# Shaping a minibinder to a MarR family regulator

The binder studied here covers a mostly helical surface on a MarR family transcriptional regulator from Sediminispirochaeta, where aromatic and aliphatic side chains lie among polar and charged ones. It is a 64-residue minibinder that meets this surface with two helices and the loop between them.

Target sequence: MSTHYIGSEKERVALDTFIKLNRALQDLSDRTFAKAPLPASLSPVRFGILETLYHLGPLYQNELREKLLKSKGTVSISVEQLERAGLVSRSEGNEDRRFRKVAITEEGTGLISAYFPQYTAALTKEMESLTIEEQRLLGNLAKKLGKKEEQK

Starting binder: DDDDDDDLERELFAAFMFHMFFYYLNKADRAAAAGGDDDDAVLSPEEAEELRQMMRAYMEYYFR

Folding the sequences together gives this model.
């Protein structure tokens, strides 16, 4: 530590709060994903594609590109790798692969279904440094700080 | 009520996706700043760039 910023109390508290929030998010995330790593055979990009198909259902490859990846080559390579791993399949009946929908398979669904509970359990465990009441308060304060969340 | 459940599910899915983006990109940035890291969770520069593209496209889609 080289210097201590001496500003108004308002400035010092705002800076200190921001630093603490940033460190907490980083540390919480490191602990959470250490306990619930992505399946070893998948990159985060390929996992994201699989999650999107799981949630949104079958999509054409150009729709995947528009929703998730702007690079034509990256989408094509990632879908091919997922298909070779048996995690997605393409619909039949069209000579042009671009006009076949890509869909998650039963094996892909099983992988996502097994993973998400591990993630939520890990996050829940790592949040236990706060009581449930403290977690609710933190969530409410974060919402207030953001000011842009829709309210009903 | 049923509409609120659909919104919550959508929000939880989005929350996970953003959490994954945050974790992997932040870890890659920290490793680059430290001069490299052999941690298996650290993305290569090419993988990190792929994930940044995905994050940008996802944000454009999700917030349209």
């Amino acid at each position: 530590m080289s210097t201590h910023y001496i500003g108004s109390e308002k400035e010092r508290v705002a800076l200190d709060t921001f630093i603490k929030l940033n460190r907490a998010l980083q540390d919480l995330s490191d602990r959470t994903f250490a306990k619930a790593p992505l399946p070893a055979s998948l990159s985060p990009v390929r996992f994201g594609i699989l999650e999107t198909l799981y949630h949104l259902g079958p999509l054409y490859q150009n729709e995947l590109r528009e929703k998730l990846l702007k690079s034509k080559g990256t989408v094509s390579i990632s879908v091919e790798q997922l298909e070779r791993a048996g995690l997605v399949s393409r619909s039949e009946g069209n000579e042009d692969r671009r006009f076949r929908k890509v869909a998650i398979t039963e094996e892909g669904t099983g992988l996502i279904s097994a993973y998400f509970p591990q993630y939520t359990a890990a996050l829940t465990k790592e949040m236990e440094s706060l009581t449930i009441e403290e977690q609710r308060l933190l969530g409410n304060l974060a919402k207030k700080l953001g000011k842009k969340e829709e309210q009903k | 009520d049923d509409d609120d459940d659909d919104d919550l599910e959508r929000e939880l899915f989005a929350a996970f996706m953003f959490h994954m983006f945050f974790y992997y990109l932040n870890k890659a940035d920290r490793a680059a700043a430290a001069g490299g890291d052999d941690d298996d969770a650290v993305l290569s520069p090419e993988e990190a760039e792929e994930l940044r593209q995905m994050m940008r496209a996802y944000m454009e889609y999700y917030f349209r």

All structures and outcomes below come from a structural model, so they are plausible predictions that no experiment has checked. Each variant is built on, and compared with, the current lead, which is the best design so far. Mutations come in groups, so their individual effects can only be inferred. Residues belong to the binder unless labelled as the target's.

## Variant 1

F16Y/M54G/A57L is predicted to weaken binding, and the starting design remains the current lead. In the first helix, Y16 gains a hydrogen bond to target E51 but leaves target F33. In the second, glycine gives up the packing of M54 against target V45, G48, L68 and L69, while L57 trades target L68 for a glancing contact with target K67. The lost nonpolar packing probably outweighs the new bond.

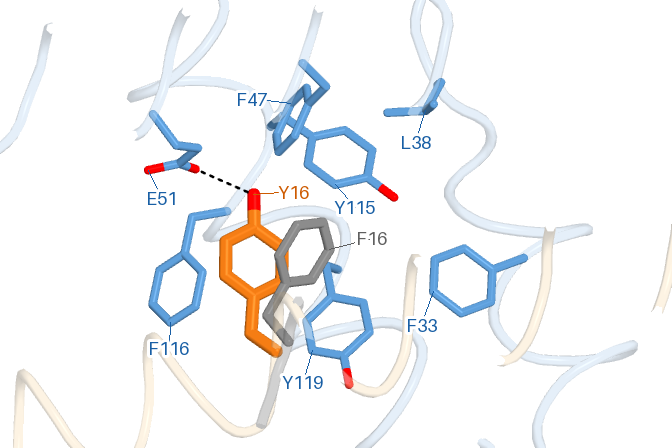
F16Y near target F33, F47 and E51, with the old side chain in gray, the new one in orange and target residues in blue. These views use one predicted model apiece and draw its polar contacts as dashes; the description keeps to bonds found in a majority of the models.

## Variant 2

Computed binding goes up with F13Y/F16M/Y61R. Y13 keeps the contacts of phenylalanine with target E51 and H55 and adds target Y54, I112 and F116, a mixed patch that plausibly suits a ring with a polar tip. Flexible M16 leaves target F33 and F47 but stays against target Y115, F116 and Y119. R61 hydrogen-bonds to the backbone of target K67, where tyrosine only grazed target L56. All three mutations carry forward into the new current lead.

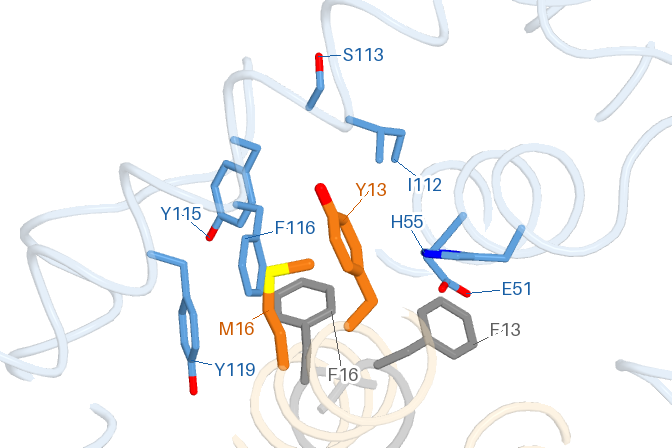
F16M and F13Y with target E51, H55, I112, Y115, F116 and Y119.

## Variant 3

E9Q/F21R/L43F is strongly disfavored by the calculation and is discarded. The model cannot place this binder reliably, so its contacts are unknown. In the current lead, E9 only brushes the target, while F21 and L43 both rest on target P44. A charge or a bulkier ring beside that proline may be hard to accommodate.

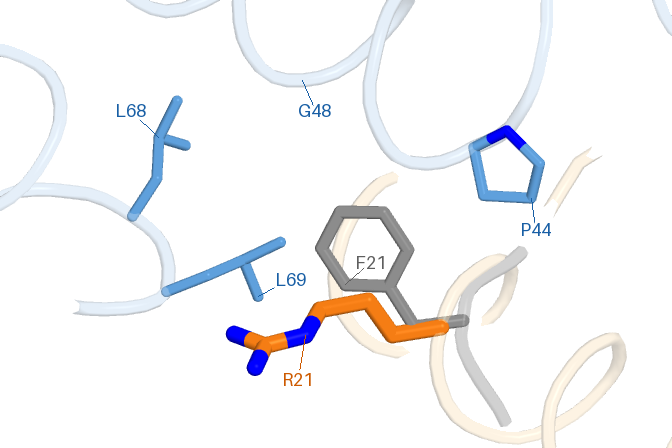
F21R with target P44, G48, L68 and L69.

## Variant 4

Y24D/Q53M/Y62M is predicted to diminish binding, so the current lead stands. Short, charged D24 still meets target P44 but no longer reaches target L38, and L51 slips off target P44. M53 adds target K70 to its contact with target L69, M62 makes no lasting contact, and R61 gains a salt bridge to target E51. These gains apparently fail to offset the thinner packing around the proline.

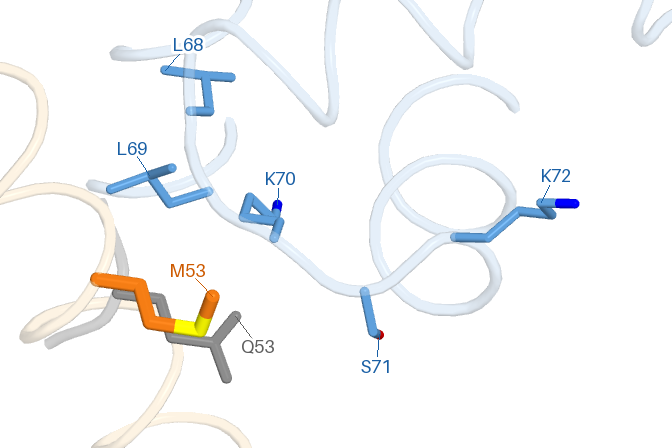
Q53M with target L68, L69, K70 and S71.

## Variant 5

With Y13L/R30E/L43R, computed binding goes down, and the variant is dropped. L13 retains only target Y54 and F116. E30 loses both the packing on target Q26 and the salt bridge to target D30, whose negative charge it now shares. R43, in the loop, leaves target P44. Any of these losses could contribute.

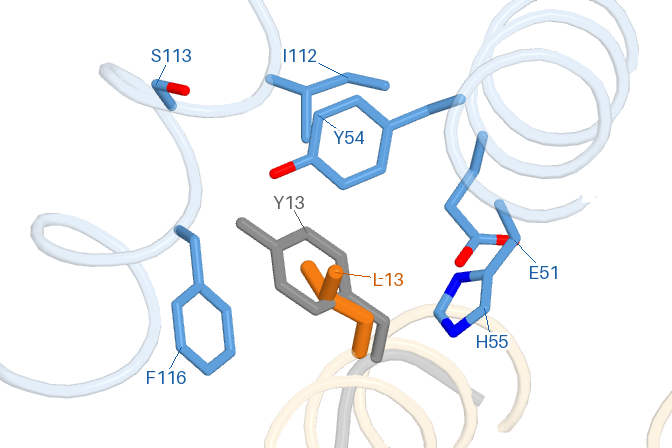
Y13L with target E51, Y54, H55, I112 and F116.

## Variant 6

The calculation heavily disfavors E9T/Y23I/M54L, leaving the current lead unchanged. L54 keeps target L68 and L69 but loses target V45 and G48, along with a backbone hydrogen bond to target L68. Branched leucine seems unable to span this site as methionine does. I23 loses target D30, Y58 comes away from target L68, and T9 makes no stable contact.

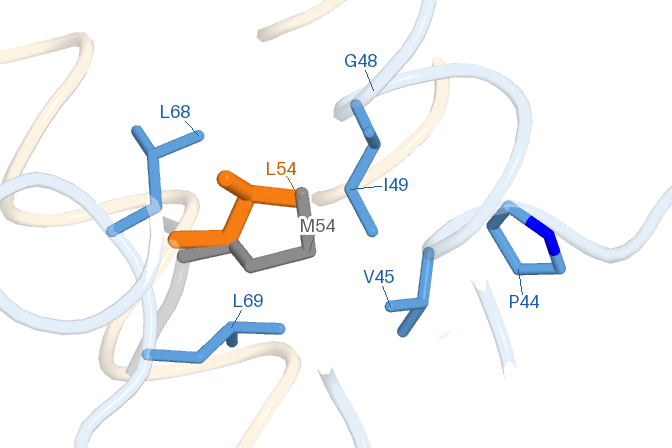
M54L with target V45, G48, L68 and L69.

## Variant 7

L12I/M16N/Y23R is predicted to weaken binding sharply and is set aside. No trustworthy bound arrangement emerges, so any explanation is tentative. Asparagine would put a short polar group where M16 meets target Y115, F116 and Y119. Arginine would replace the ring lying on target S29, D30 and F33, while isoleucine alters the residue beside target F116.

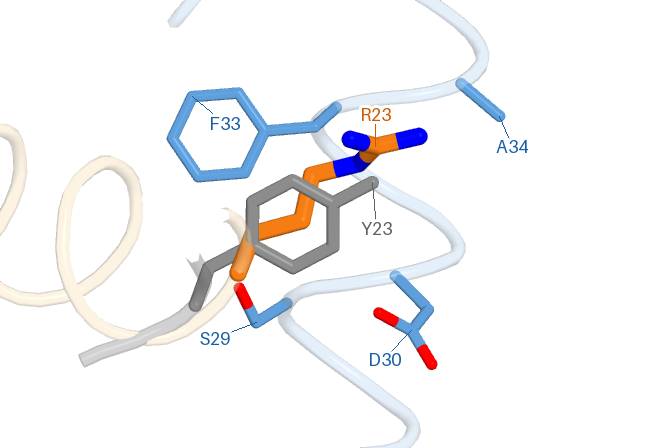
Y23R with target S29, D30, F33 and A34.

## Variant 8

Computed binding falls for L12I/Y13F/Y58Q, which is not kept. I12 still touches target F116, and F13 preserves the contacts of tyrosine except target E51. The larger change is at position 58, where tyrosine hydrogen-bonds to target E51, T52 and the backbone of target G48 while packing on target L68. Glutamine merely skims target E51, suggesting that polarity without the ring's reach is insufficient.

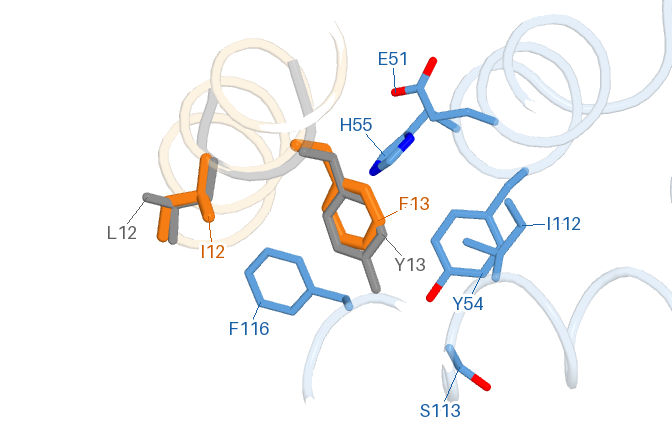
Y13F and L12I with target E51, Y54, H55, I112 and F116.

## Variant 9

Y13V/H19I/E60R brings a large drop in computed binding, and the current lead stays. Small V13 loses target Y54 and I112. H19 hydrogen-bonds to target S29 and Y119 and packs on target T32 and F33, whereas I19 cannot form those bonds and hardly reaches the surface. R60 has no persistent contact, so positions 13 and 19 are the likelier causes.

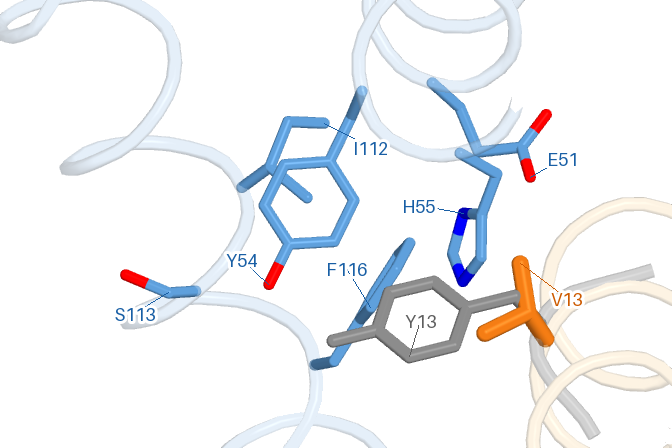
Y13V with target E51, Y54, H55, I112 and F116.

## Variant 10

D7E/L12H/D40P is predicted to boost binding and becomes the current lead. H12 packs on target F116 as leucine did, and neither E7 nor P40 holds a contact with the target. Elsewhere, M16 gains target F47 and F22 gains target Q26 and S29, while F21, E50 and Y58 lose some packing. The contacts do not clearly explain the result, although proline may stiffen the loop and glutamate generally suits a helix better than aspartate.

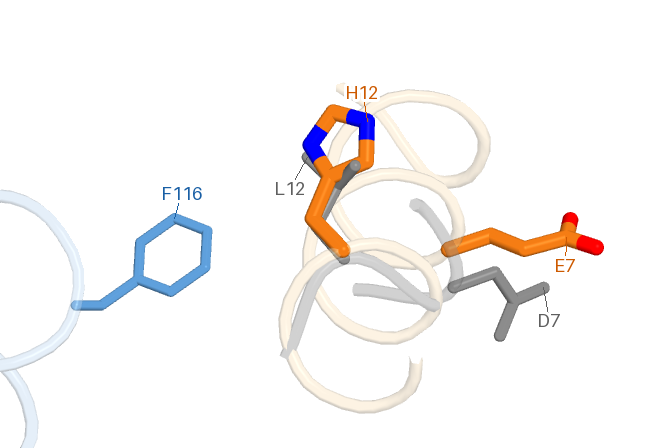
L12H and D7E, with target F116.

## Variant 11

M20Y/L51F/R61Y is predicted to diminish binding greatly and goes no further. Y20 gains a hydrogen bond to the backbone of target P44 but loses target F33 and Y115, and F22 pulls away from target Q26 and S29. A rigid ring may fit this hydrophobic hollow less well than methionine. F51 keeps the contacts of leucine with target P44 and V45, and Y61 settles on target L56.

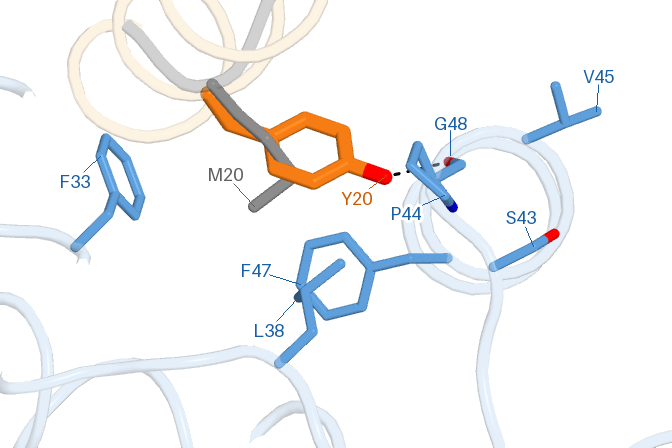
M20Y with target F33, L38, P44 and F47.

## Variant 12

For R30G/L51W/Y58L, computed binding goes down steeply, so the current lead is retained. Glycine removes the hydrogen bond to target Q26 and the salt bridge to target D30. L58 loses all the hydrogen bonds and packing of tyrosine. W51 reaches only the same partners as leucine, target P44 and V45, so its bulk appears to offer little compensation.

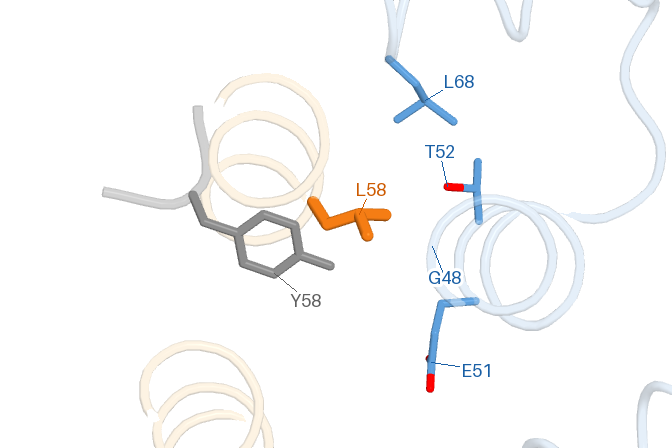
Y58L with target G48, E51, T52 and L68, with the old binder laid onto the new pose.

## Variant 13

M20L/F22H/Y23L is strongly disfavored by the calculation and is rejected. L20 loses target Y115, H22 leaves target L25, Q26 and S29, and L23 loses target D30. N26 also parts from target Q26. This stretch of the first helix seems to depend on long or broad side chains for close packing.

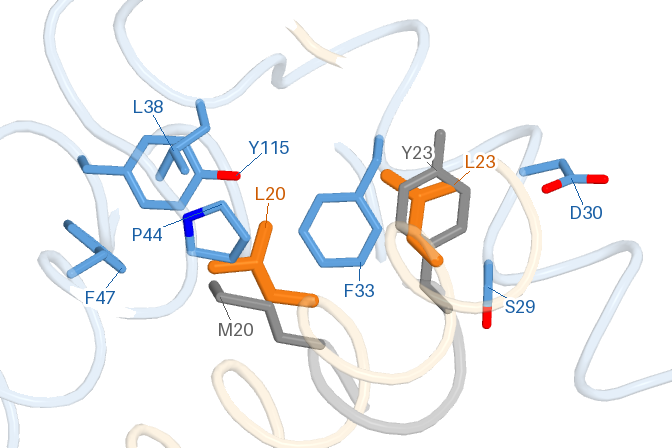
M20L and Y23L with target S29, D30, F33, L38, P44, F47 and Y115.

## Variant 14

R10A/Y24L/E60D leaves computed binding essentially unchanged, and the current lead holds. A10 still touches target H55, and position 60 remains off the interface. Like aspartate earlier, L24 keeps target P44 and loses target L38, so that loss alone need not be costly. Small packing gains and losses elsewhere may cancel out.

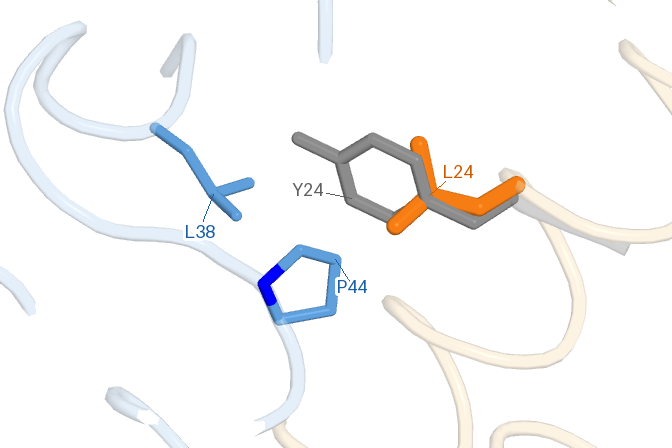
Y24L with target L38 and P44.

## Variant 15

F22L/E47G/Y58W is predicted to weaken binding and is not carried forward. L22 loses the packing on target L25, Q26 and S29. G47 gives up only a faint contact with target V45, though glycine may loosen the helix. W58 packs on target E51 but loses target L68 and the hydrogen bonds of tyrosine, suggesting that an aromatic ring alone is not enough.

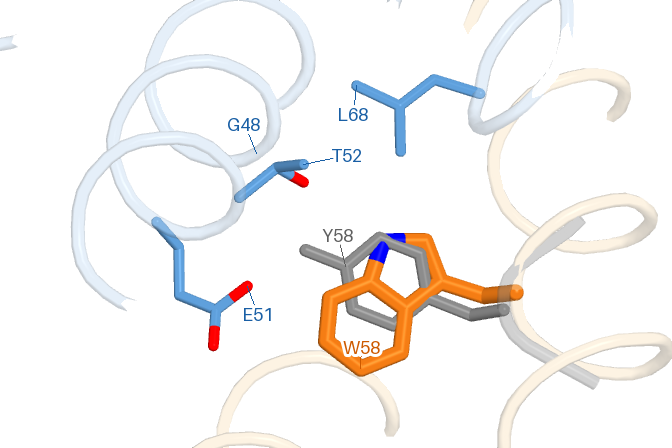
Y58W with target G48, E51, T52 and L68.

## Variant 16

Computed binding drops markedly with M17L/E47Y/E50L, and the current lead is unchanged. Y47 and L50 add packing on target V45, and L50 also reaches target L68, but the hydrogen bond from E50 to target T74 disappears. L17 keeps target F47 and loses target E51, while R10, H12 and Y13 each shed packing. Extra hydrophobic surface on the second helix apparently cannot make up for these losses.

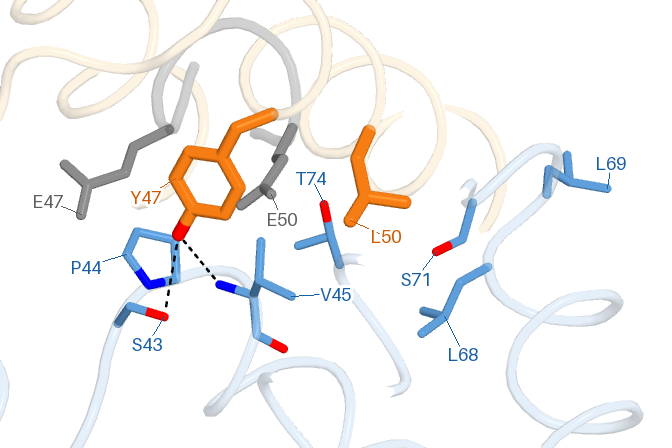
E50L and E47Y with target P44, V45, L68, L69 and T74.

## The resulting design

The best design overall is variant 10, which carries D7E/L12H/F13Y/F16M/D40P/Y61R. It is predicted to bind more strongly than the starting design, and its interface is modelled with confidence.

Final binder: DDDDDDELEREHYAAMMFHMFFYYLNKADRAAAAGGDDDPAVLSPEEAEELRQMMRAYMERYFR

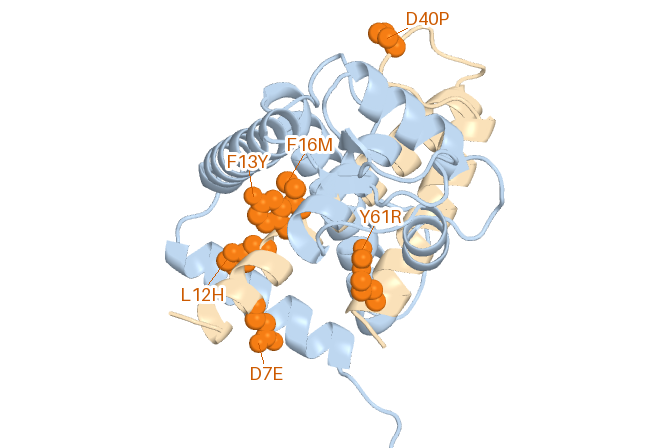
The whole final complex, with the target in pale blue, the binder in pale orange and side chains that differ from the start as orange spheres.

## What this target wants

On the first helix, the predictions favor tyrosine at position 13, against target E51, Y54, H55, I112 and F116. They favor flexible methionines at 16, 17 and 20 over the hydrophobic patch around target F47, and aromatic F22 and Y23 across target L25, Q26, S29 and F33. H19 supplies hydrogen bonds to target S29 and Y119, and positive R30 pairs with target D30.

On the second helix, they favor methionine at 54, spanning target V45 to L69, and tyrosine at 58 for its bonds to target G48, E51 and T52. E50 bonds to target T74, and leucines at 43 and 51 cover target P44. Positions 10 and 60 appear tolerant, and position 24 appears to accept leucine.

The calculations argue against shortening or branching the central side chains, removing their hydrogen-bonding groups, placing charges beside target P44, and adding bulk that reaches nothing new. Since every variant combines mutations, these preferences remain inferences, best supported where several substitutions agree, as at positions 13, 23 and 58.